# Substitutions in an antibody Fv modelled against a Zetaproteobacteria toxin

The Fv covers a surface of a Zetaproteobacteria toxin where helices meet a strand edge. The helices present acidic side chains beside hydrophobic patches, and the strand offers lysines and exposed backbone. All structures and effects on binding come from computational prediction, not from measurement.

Target sequence: MPACKVKLSDLAVADLVNIENYTAKTWGEAQADKYLAQLEQRINWLAGHVQLGRSREDIEYGLFSFPEGHHIVFYRLNGSLLEVARILHESMDVTQQLSS

Starting Fv: VH: EVKLLESGGGLVQPGGSQKLSCAASGFDFEFSILSWVRQAPGKGLEWIGEINQDGSTANYTPSLKDKFIISRDNAKNTLYLQMSKVRSEDTALYYCARLGLVRKNYWGQGTTLTVSS VL: DIVMTQAAFSNPVTLGTSASISCRSSKSLQSGNLASYLYWYLQKPGQSPQLLIYQTKYRASGVPDRFSSSGSGTDFTLRISRVEAEDVGVYYCAQRYGIPITFGGGTKLEIK

Modelled complex:
């Protein structure tokens, strides 16, 4: 299991906070807790399965993505570090969200 | 309701071994990274280590690495701490915790290990 | 290991006034665009620790807005406006930037 250590960007933390708030407001605290745990599990799983992500060089060299639920985890590899860049809803225009 | 209940503490002689347990309910145990944290009498908090979701990888405070072993049984929703060669400085209140990525954090009430000769 | 340093006691405060608790890390908890992995906990007498602040600036669930936190790099501050009697306890900062996770020695909040 994983060789990579996981770190979240400032934006990825904000993404998670917003996802939790939206899910809690829409479907309740129990569902929010469950969904955030699933996202956390996926992120930690990716640290040991980094090669299974989809290359997103269409957006940025070295960027990868992997889906979980209704969101997509975008990440980079930096040596032994897995950097989570964003966690965006599957319906979002990813180029606009990541190009600035 | 989330519950983390530690057990298995008590009196142990120096050089002995002890296994602590933490029974969990009210959250998705198999999706959680879980931790042990201890607090010696009158002292602050010391992180012992953590174990990933499927139990395949654990990280430890380096000075405790070969002395303590963290394991988990997802079928029983139980976290374990196996301690060997305990010394008087291992006397502490031992907490089971889920230290999540964001705003949810869960701690048990702790179980006391007393190491005395 | 990253050492977290706190004074053992806060400056005494009067109920209803503000308190500040400082924390310093031996190494920057921030790298580039990465989040700062600084956490604050309160341990009330006879209780387990409870999370107050995560990722330097976000309040945990159920924590009143009179608690706030700021800081970057190596210097961090927890601020409590309108201190109440229930705020008595020991405040710990912690870092999850590196392994092992480390806590400060704790700062006991004193009320005049």
């Amino acid at each position: 299991m994983p060789a990579c250590k996981v770190k979240l960007s400032d934006l990825a933390v904000a993404d998670l906070v917003n996802i939790e708030n939206y899910t809690a407001k829409t479907w309740g605290e129990a569902q929010a807790d469950k969904y955030l745990a699933q996202l956390e599990q996926r992120i930690n799983w990716l640290a040991g399965h980094v090669q299974l992500g989809r290359s997103r060089e269409d957006i940025e060299y070295g960027l990868f993505s992997f889906p979980e639920g209704h969101h997509i985890v975008f990440y980079r590899l930096n040596g032994s570090l897995l950097e989570v860049a964003r966690i965006l809803h599957e319906s979002m225009d990813v180029t606009q969200q990541l190009s600035s | 309701e989330v519950k983390l209940l530690e057990s298995g503490g008590g009196l142990v002689q120096p050089g002995g071994s002890q296994k602590l347990s933490c029974a969990a309910s009210g959250f998705d145990f198999e999706f959680s990274i879980l931790s042990w944290v201890r607090q010696a009498p009158g002292k602050g908090l010391e992180w012992i280590g953590e174990i990933n979701q499927d139990g395949s990888t654990a990280n430890y405070t380096p000075s405790l690495k070969d002395k303590f072993i963290i394991s988990r049984d997802n079928a029983k929703n139980t976290l374990y701490l196996q301690m060997s060669k305990v010394r008087s400085e291992d006397t502490a209140l031992y907490y089971c915790a889920r230290l999540g990525l964001v705003r949810k954090n869960y701690w048990g009430q702790g179980t006391t290990l007393t190491v005395s000769s | 290991d990253i050492v977290m340093t706190q004074a053992a006691f806060s400056n005494p405060v009067t109920l209803g006034t503000s308190a500040s608790i400082s924390c310093r890390s031996s190494k920057s908890l921030q790298s580039g665009n990465l989040a700062s992995y600084l956490y604050w906990y309160l341990q009330k007498p006879g209780q387990s620790p409870q999370l107050l602040i995560y990722q330097t600036k976000y309040r945990a669930s159920g924590v009143p807005d009179r608690f706030s936190s700021s800081g970057s790099g190596t210097d961090f501050t927890l601020r409590i406006s309108r201190v109440e009697a229930e705020d008595v306890g020991v405040y710990y900062c912690a870092q999850r930037y590196g392994i092992p996770i480390t806590f400060g020695g704790g700062t006991k909040l004193e009320i005049k």

Numbering is sequential along each chain. Antibody residues are labelled heavy or light, and all others belong to the target. Each variant is built on and compared with the running best, initially the starting Fv.

## Light N33R, Y37W and Y58I

Light Asn33 makes a backbone hydrogen bond with Asp10, light Tyr37 touches Lys7 and bonds to the Leu8 backbone, and light Tyr58 covers Val13 and Val17. With these substitutions the modelled interaction gets much weaker. Light Trp37 loses the hydrogen bond, light Ile58 hardly reaches the valines, and light Arg33 lies near Arg76. Charge repulsion and poorer fit may both contribute.

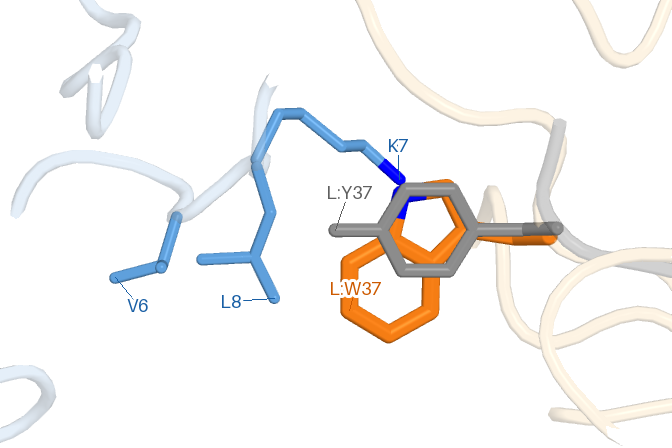
Light Y37W beside Val6, Lys7 and Leu8, with the old side chain gray, the new one orange and target residues blue. Each close-up shows one of several predicted models, with close polar atoms joined by dashes; the text goes by what most predictions agree on, which may be fewer bonds.

## Heavy L101M and light L34I

Heavy Leu101 rests against Glu40, and light Leu34 against Lys7 and Glu83. The modelled interaction strengthens, making this variant the running best. Heavy Met101 additionally reaches Leu8 and Ile43 and bonds to Glu40 through its backbone, while light Ile34 keeps the same partners. The flexible methionine may fill a hydrophobic recess, but the gain could equally come from the shape of the isoleucine.

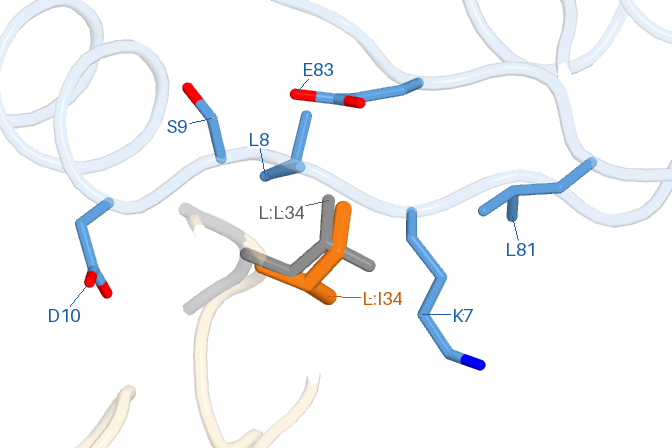
Light L34I with Lys7, Leu8, Asp10 and Glu83.

## Light N33D and Y97D

Light Asn33 pairs with the Asp10 backbone, while light Tyr97 lies against Lys7 and bonds to it through its own backbone. The modelled interaction is essentially unchanged, and the running best stands. Light Asp97 forms a salt bridge with Lys7, and light Asp33 with Arg76. Repulsion between light Asp33 and Glu83 may offset these gains.

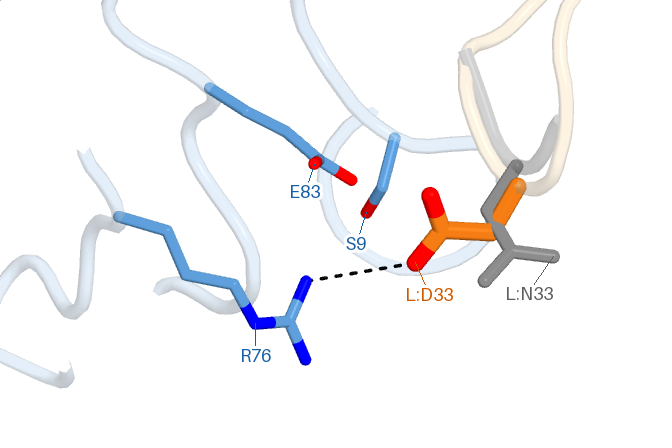
Light N33D near Ser9, Arg76 and Glu83.

## Heavy R103E and Y106R, light I34H

Heavy Arg103 forms salt bridges with Glu20 and Glu29, heavy Tyr106 touches Asp33, and light Ile34 contacts Lys7 and Glu83. A far weaker modelled interaction results. The complex cannot be placed reliably, so its contacts are unknown. Putting glutamate among the target's acids is a plausible cause, although it is not tested alone.

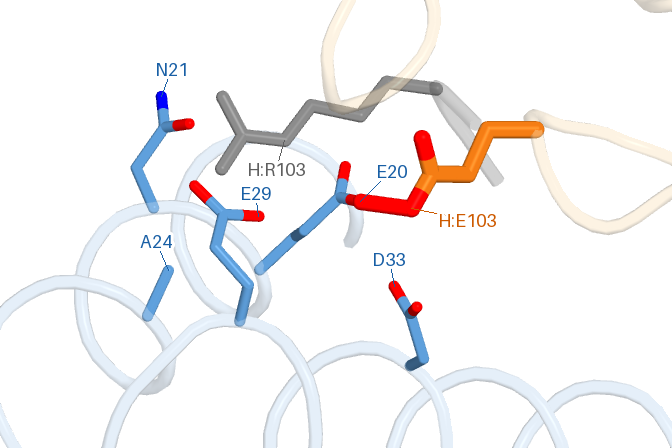
Heavy R103E with Glu20, Asn21, Glu29 and Asp33.

## Heavy G100R and R103Q, light A35L

Heavy Gly100 grazes Glu40, heavy Arg103 pairs with Glu20 and Glu29, and light Ala35 makes a backbone hydrogen bond with Leu8. Here the modelled interaction weakens sharply. Heavy Arg100 bridges to Glu20, Asp33 and Glu40, and heavy Gln103 bonds to Glu20, but the Fv shifts. Light Leu35, Asn33 and Tyr37 lose their hold around the strand, which probably outweighs the new salt bridges.

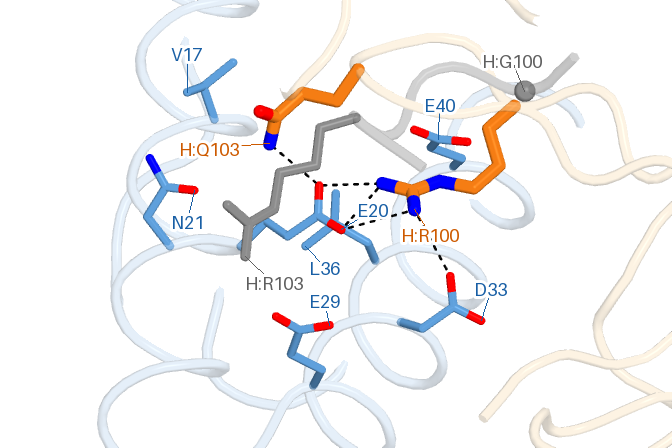
Heavy R103Q and G100R among Glu20, Glu29, Asp33 and Glu40.

## Light I34L and Y97H

Light Ile34 contacts Lys7 and Glu83, and light Tyr97 lies along Lys7. The modelled interaction gets weaker. Light Leu34 retains both partners, whereas light His97 keeps only the backbone hydrogen bond to Lys7. Losing the tyrosine's contact without gaining a complementary charge may be costly, as may the return to leucine.

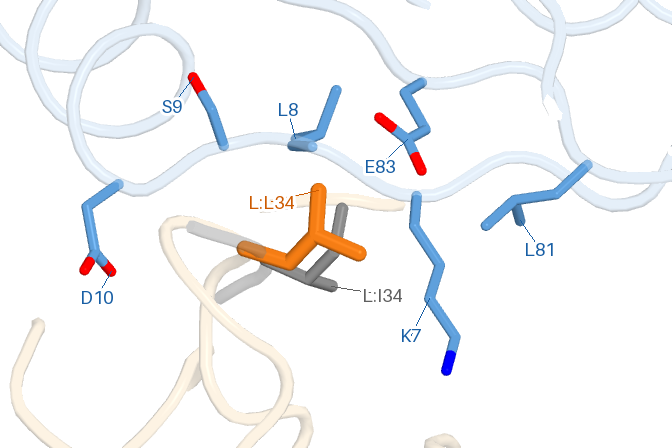
Light I34L beside Lys7, Leu8, Asp10 and Glu83.

## Heavy F31I and G100R

Heavy Phe31 lies over Ala37, Gln38 and Gln41, and heavy Gly100 only brushes Glu40. This pair gives a stronger modelled interaction and becomes the running best. Heavy Ile31 keeps the same partners, while heavy Arg100 forms salt bridges with Glu20, Asp33 and Glu40, this time with the strand contacts intact. Arginine suits this acidic cluster, but its share of the gain is not isolated.

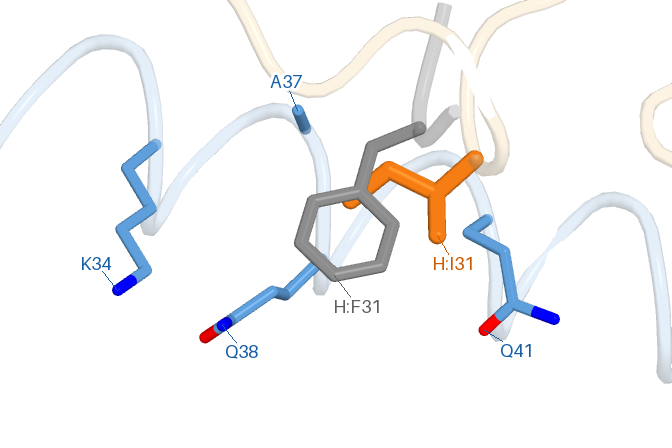
Heavy F31I against Lys34, Ala37, Gln38 and Gln41.

## Heavy I31W, R98N and Y106N

Heavy Ile31 covers Ala37, Gln38 and Gln41, heavy Arg98 pairs with Asp33, and heavy Tyr106 skims that same aspartate. The modelled interaction stays about level, so none is kept. Heavy Trp31 contacts Gln41 and Trp45, and neither asparagine makes a lasting contact. Either the aromatic contact compensates or the heavy Arg98 salt bridge matters little.

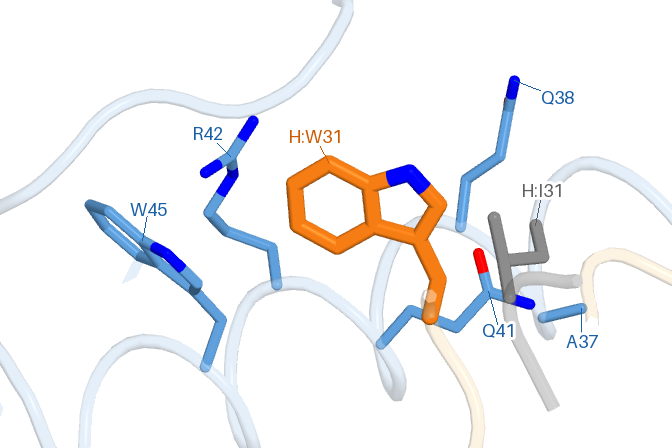
Heavy I31W with Ala37, Gln38, Gln41 and Trp45.

## Heavy Q53D and R100A

Heavy Gln53 touches Gln41, and heavy Arg100 engages Glu20, Asp33 and Glu40. Little changes in the modelled interaction, and the running best remains. Heavy Ala100 gives up the salt bridges, while heavy Asp53 hydrogen-bonds to Gln41 and heavy Tyr106 to Asp33. The arginine appears less important than its contacts suggest, perhaps because removing water from charged groups offsets their attraction.

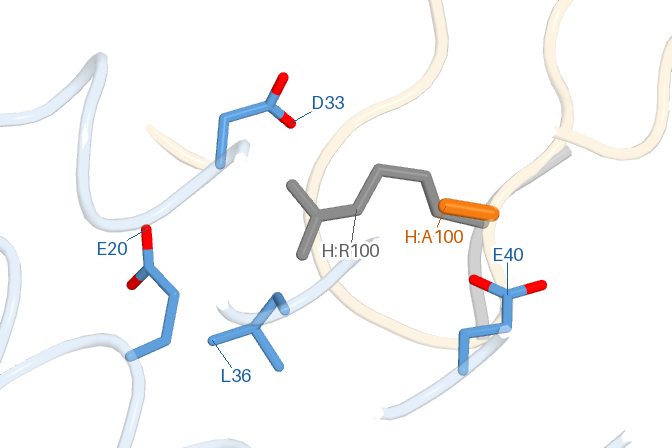
Heavy R100A near Glu20, Asp33, Leu36 and Glu40.

## Light I34L and Y37K

Light Ile34 and Tyr37 both contact Lys7, and the tyrosine also bonds to the Leu8 backbone. The modelled interaction becomes much weaker. Light Leu34 adds Ser9 and Glu83 as partners, but light Lys37 loses the hydrogen bond and puts a positive charge against Lys7. Repulsion may unsettle the region, since the backbone bonds from light Asn33 to Asp10 and light Tyr97 to Lys7 also disappear.

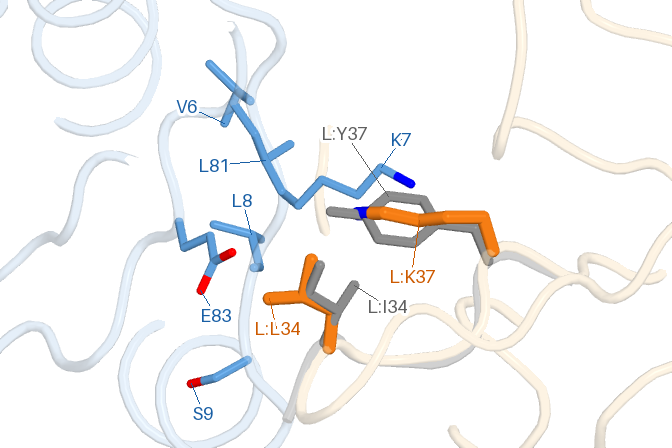
Light I34L and Y37K around Lys7, Leu8, Ser9 and Glu83.

## Heavy D28W and R103M

Heavy Asp28 lightly touches Lys34. Heavy Arg103 lies against Val17, pairs with Glu20 and bonds to Asn21. The modelled interaction holds steady, and neither substitution is carried forward. Heavy Trp28 rests on Lys34, and heavy Met103 keeps nonpolar contact with Val17 and Glu20. A long side chain may suffice here without a charge, unless the tryptophan masks a loss.

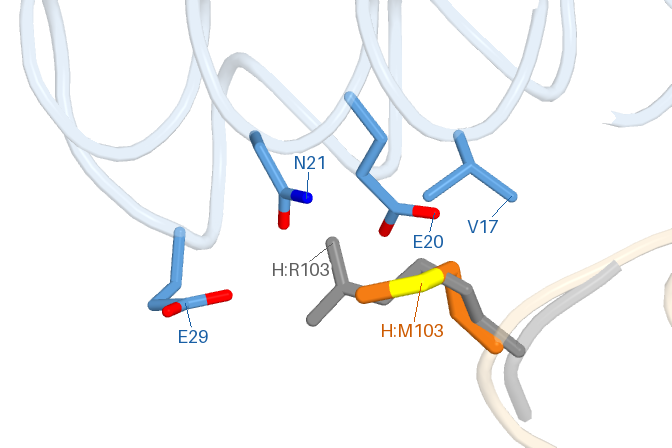
Heavy R103M with Val17, Glu20, Asn21 and Glu29.

## Heavy V102Y and K104R

Heavy Val102 sits against Leu16 and Val17, and heavy Lys104 pairs with Glu29. The outcome is a far weaker modelled interaction. Heavy Tyr102 contacts Leu16 and Leu36, and heavy Arg104 bridges to Glu20, Glu29 and Asp33. However, heavy Gln53 loses Gln41 and heavy Arg100 loses Glu20, suggesting that the added bulk displaces neighbouring residues.

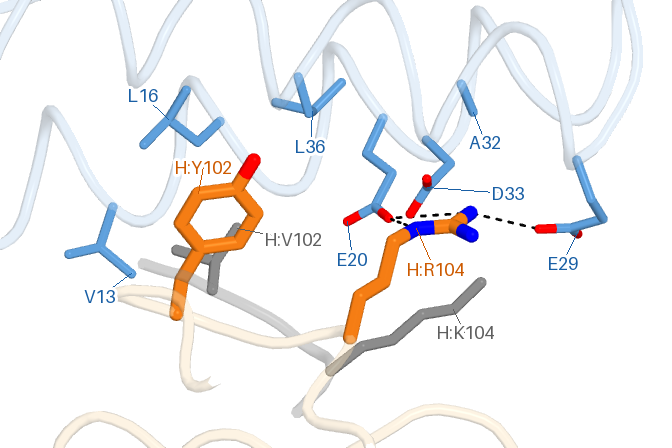
Heavy V102Y and K104R with Leu16, Glu20, Glu29, Asp33 and Leu36.

## Heavy R100A and M101L, light Y37A

Heavy Arg100 engages the acidic cluster, heavy Met101 reaches Leu8, Glu40 and Ile43, and light Tyr37 contacts Lys7 and Leu8. The modelled interaction is about as strong as before, leaving the running best in place. Both alanines lose nearly all contact, and heavy Leu101 touches only Glu40. Small gains elsewhere, including a bond from heavy Tyr106 to Asp33, do not readily explain this tolerance. The earlier substitutions of light Tyr37 may have cost more through added bulk or charge than through the lost hydrogen bond.

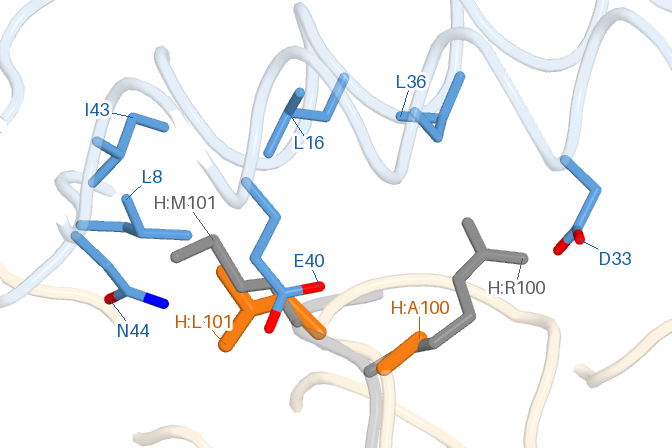
Heavy M101L and R100A near Leu8, Asp33, Glu40 and Ile43.

## Heavy I33Y and light Q55A

Heavy Ile33 touches Asn44, and light Gln55 touches Val13. No clear change in the modelled interaction follows, and neither is kept. Heavy Tyr33 still contacts Asn44, while light Ala55 scarcely reaches Val13. Both contacts seem to be minor in this design.

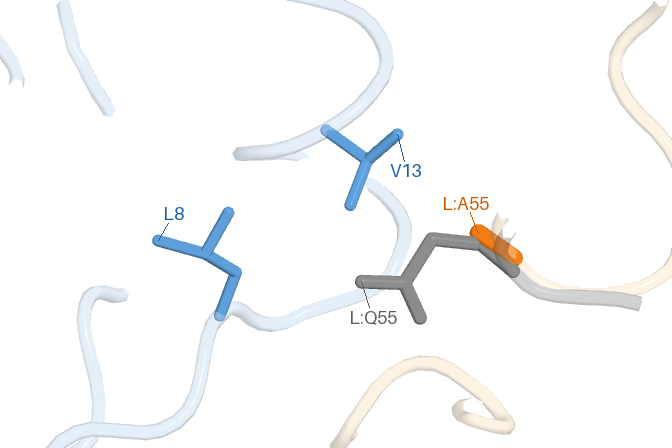
Light Q55A beside Leu8 and Val13.

## Heavy F27Y, R98K and V102Y

Heavy Phe27 grazes Asp33, heavy Arg98 pairs with it, and heavy Val102 contacts Leu16 and Val17. The modelled interaction weakens greatly. Heavy Tyr27 bonds to Asp33 and touches Lys34, heavy Lys98 has no lasting partner, and heavy Tyr102 meets Leu16 and Leu36. Heavy Gln53 again loses Gln41, and heavy Arg100 loses its bridges to Glu20 and Glu40. This recurring pattern points to crowding by heavy Tyr102, though it is never tested alone.

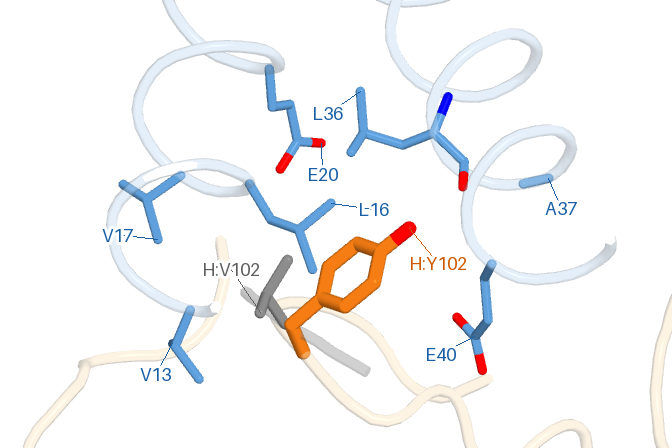
Heavy V102Y among Val13, Leu16, Val17 and Leu36.

## Heavy R100I and light Y54F

Heavy Arg100 bridges to Glu20, Asp33 and Glu40, and the framework residue light Tyr54 touches Val17. Together the substitutions weaken the modelled interaction. Light Phe54 keeps its contact, heavy Ile100 touches only Glu40, and heavy Arg98 loses Asp33. Because variants with heavy Ala100 hold steady, a branched hydrophobic group among the acids is a likelier cause than lost charge alone. The missing tyrosine hydroxyl could also matter.

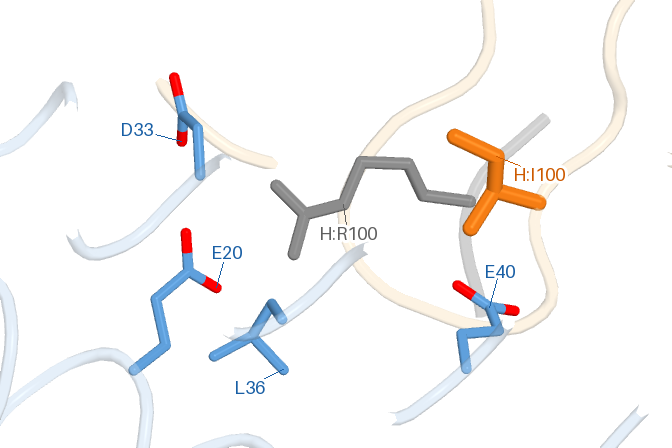
Heavy R100I with Glu20, Asp33, Leu36 and Glu40.

## Light S31D, A35L and Y97D

Light Ser31 has no lasting target contact, light Ala35 bonds to the Leu8 backbone and touches Asp10, and light Tyr97 contacts Lys7. The modelled interaction gets stronger, and this variant becomes the running best. Light Asp31 and Asp97 each form salt bridges with Lys5 and Lys7. Light Leu35 touches Asp10 but loses the backbone bond, while light Gln55 now bonds to the Leu8 backbone and light Tyr58 to Asp10. Charge complementarity with the lysines probably helps, although no substitution can be credited individually.

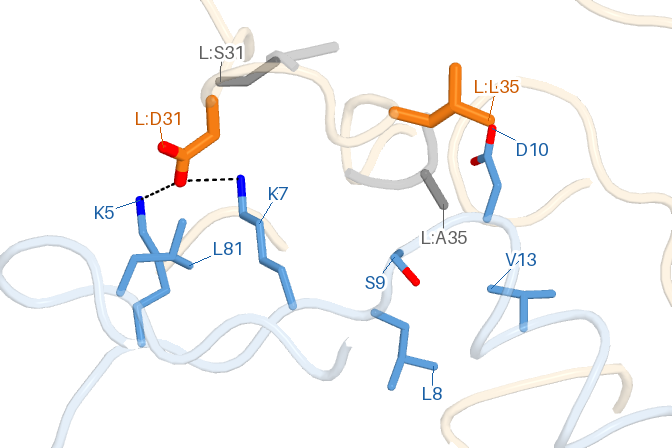
Light A35L and S31D with Lys5, Lys7, Leu8 and Asp10.

## The resulting Fv and its interface

The best design overall carries heavy F31I, G100R and L101M with light S31D, L34I, A35L and Y97D. Its modelled interaction is much stronger than that of the starting Fv, and its interface is predicted with confidence.

Final Fv: VH: EVKLLESGGGLVQPGGSQKLSCAASGFDFEISILSWVRQAPGKGLEWIGEINQDGSTANYTPSLKDKFIISRDNAKNTLYLQMSKVRSEDTALYYCARLRMVRKNYWGQGTTLTVSS VL: DIVMTQAAFSNPVTLGTSASISCRSSKSLQDGNILSYLYWYLQKPGQSPQLLIYQTKYRASGVPDRFSSSGSGTDFTLRISRVEAEDVGVYYCAQRDGIPITFGGGTKLEIK

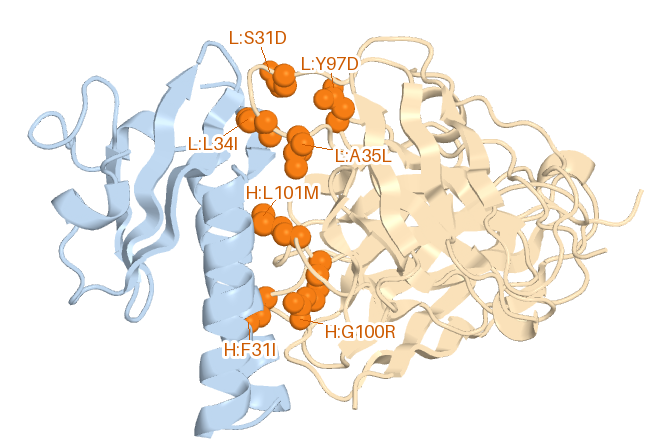
The final complex, with the target pale blue, the Fv pale orange and side chains that differ from the start as orange spheres.

Along the strand, the predictions favor aspartates at light positions 31 and 97 facing Lys5 and Lys7, isoleucine at light position 34, and hydrogen bonds to the Leu8 backbone and Asp10. Light Tyr37 and Tyr58 supply such bonds, although alanine appears tolerable at light position 37.

On the helices, they favor aliphatic side chains at heavy positions 31, 101 and 102: isoleucine over Ala37 and Gln41, methionine or leucine by Glu40, and a compact valine against Leu16. Basic residues at heavy positions 98, 100, 103 and 104 complement Glu20, Glu29 and Asp33, though the arginines each appear replaceable in some combination.

The predictions argue against tyrosine at heavy position 102, isoleucine at heavy position 100, glutamate at heavy position 103, and tryptophan or lysine at light position 37. Each of these is inferred from combined substitutions. Extra salt bridges do not appear to compensate when neighbouring contacts are displaced.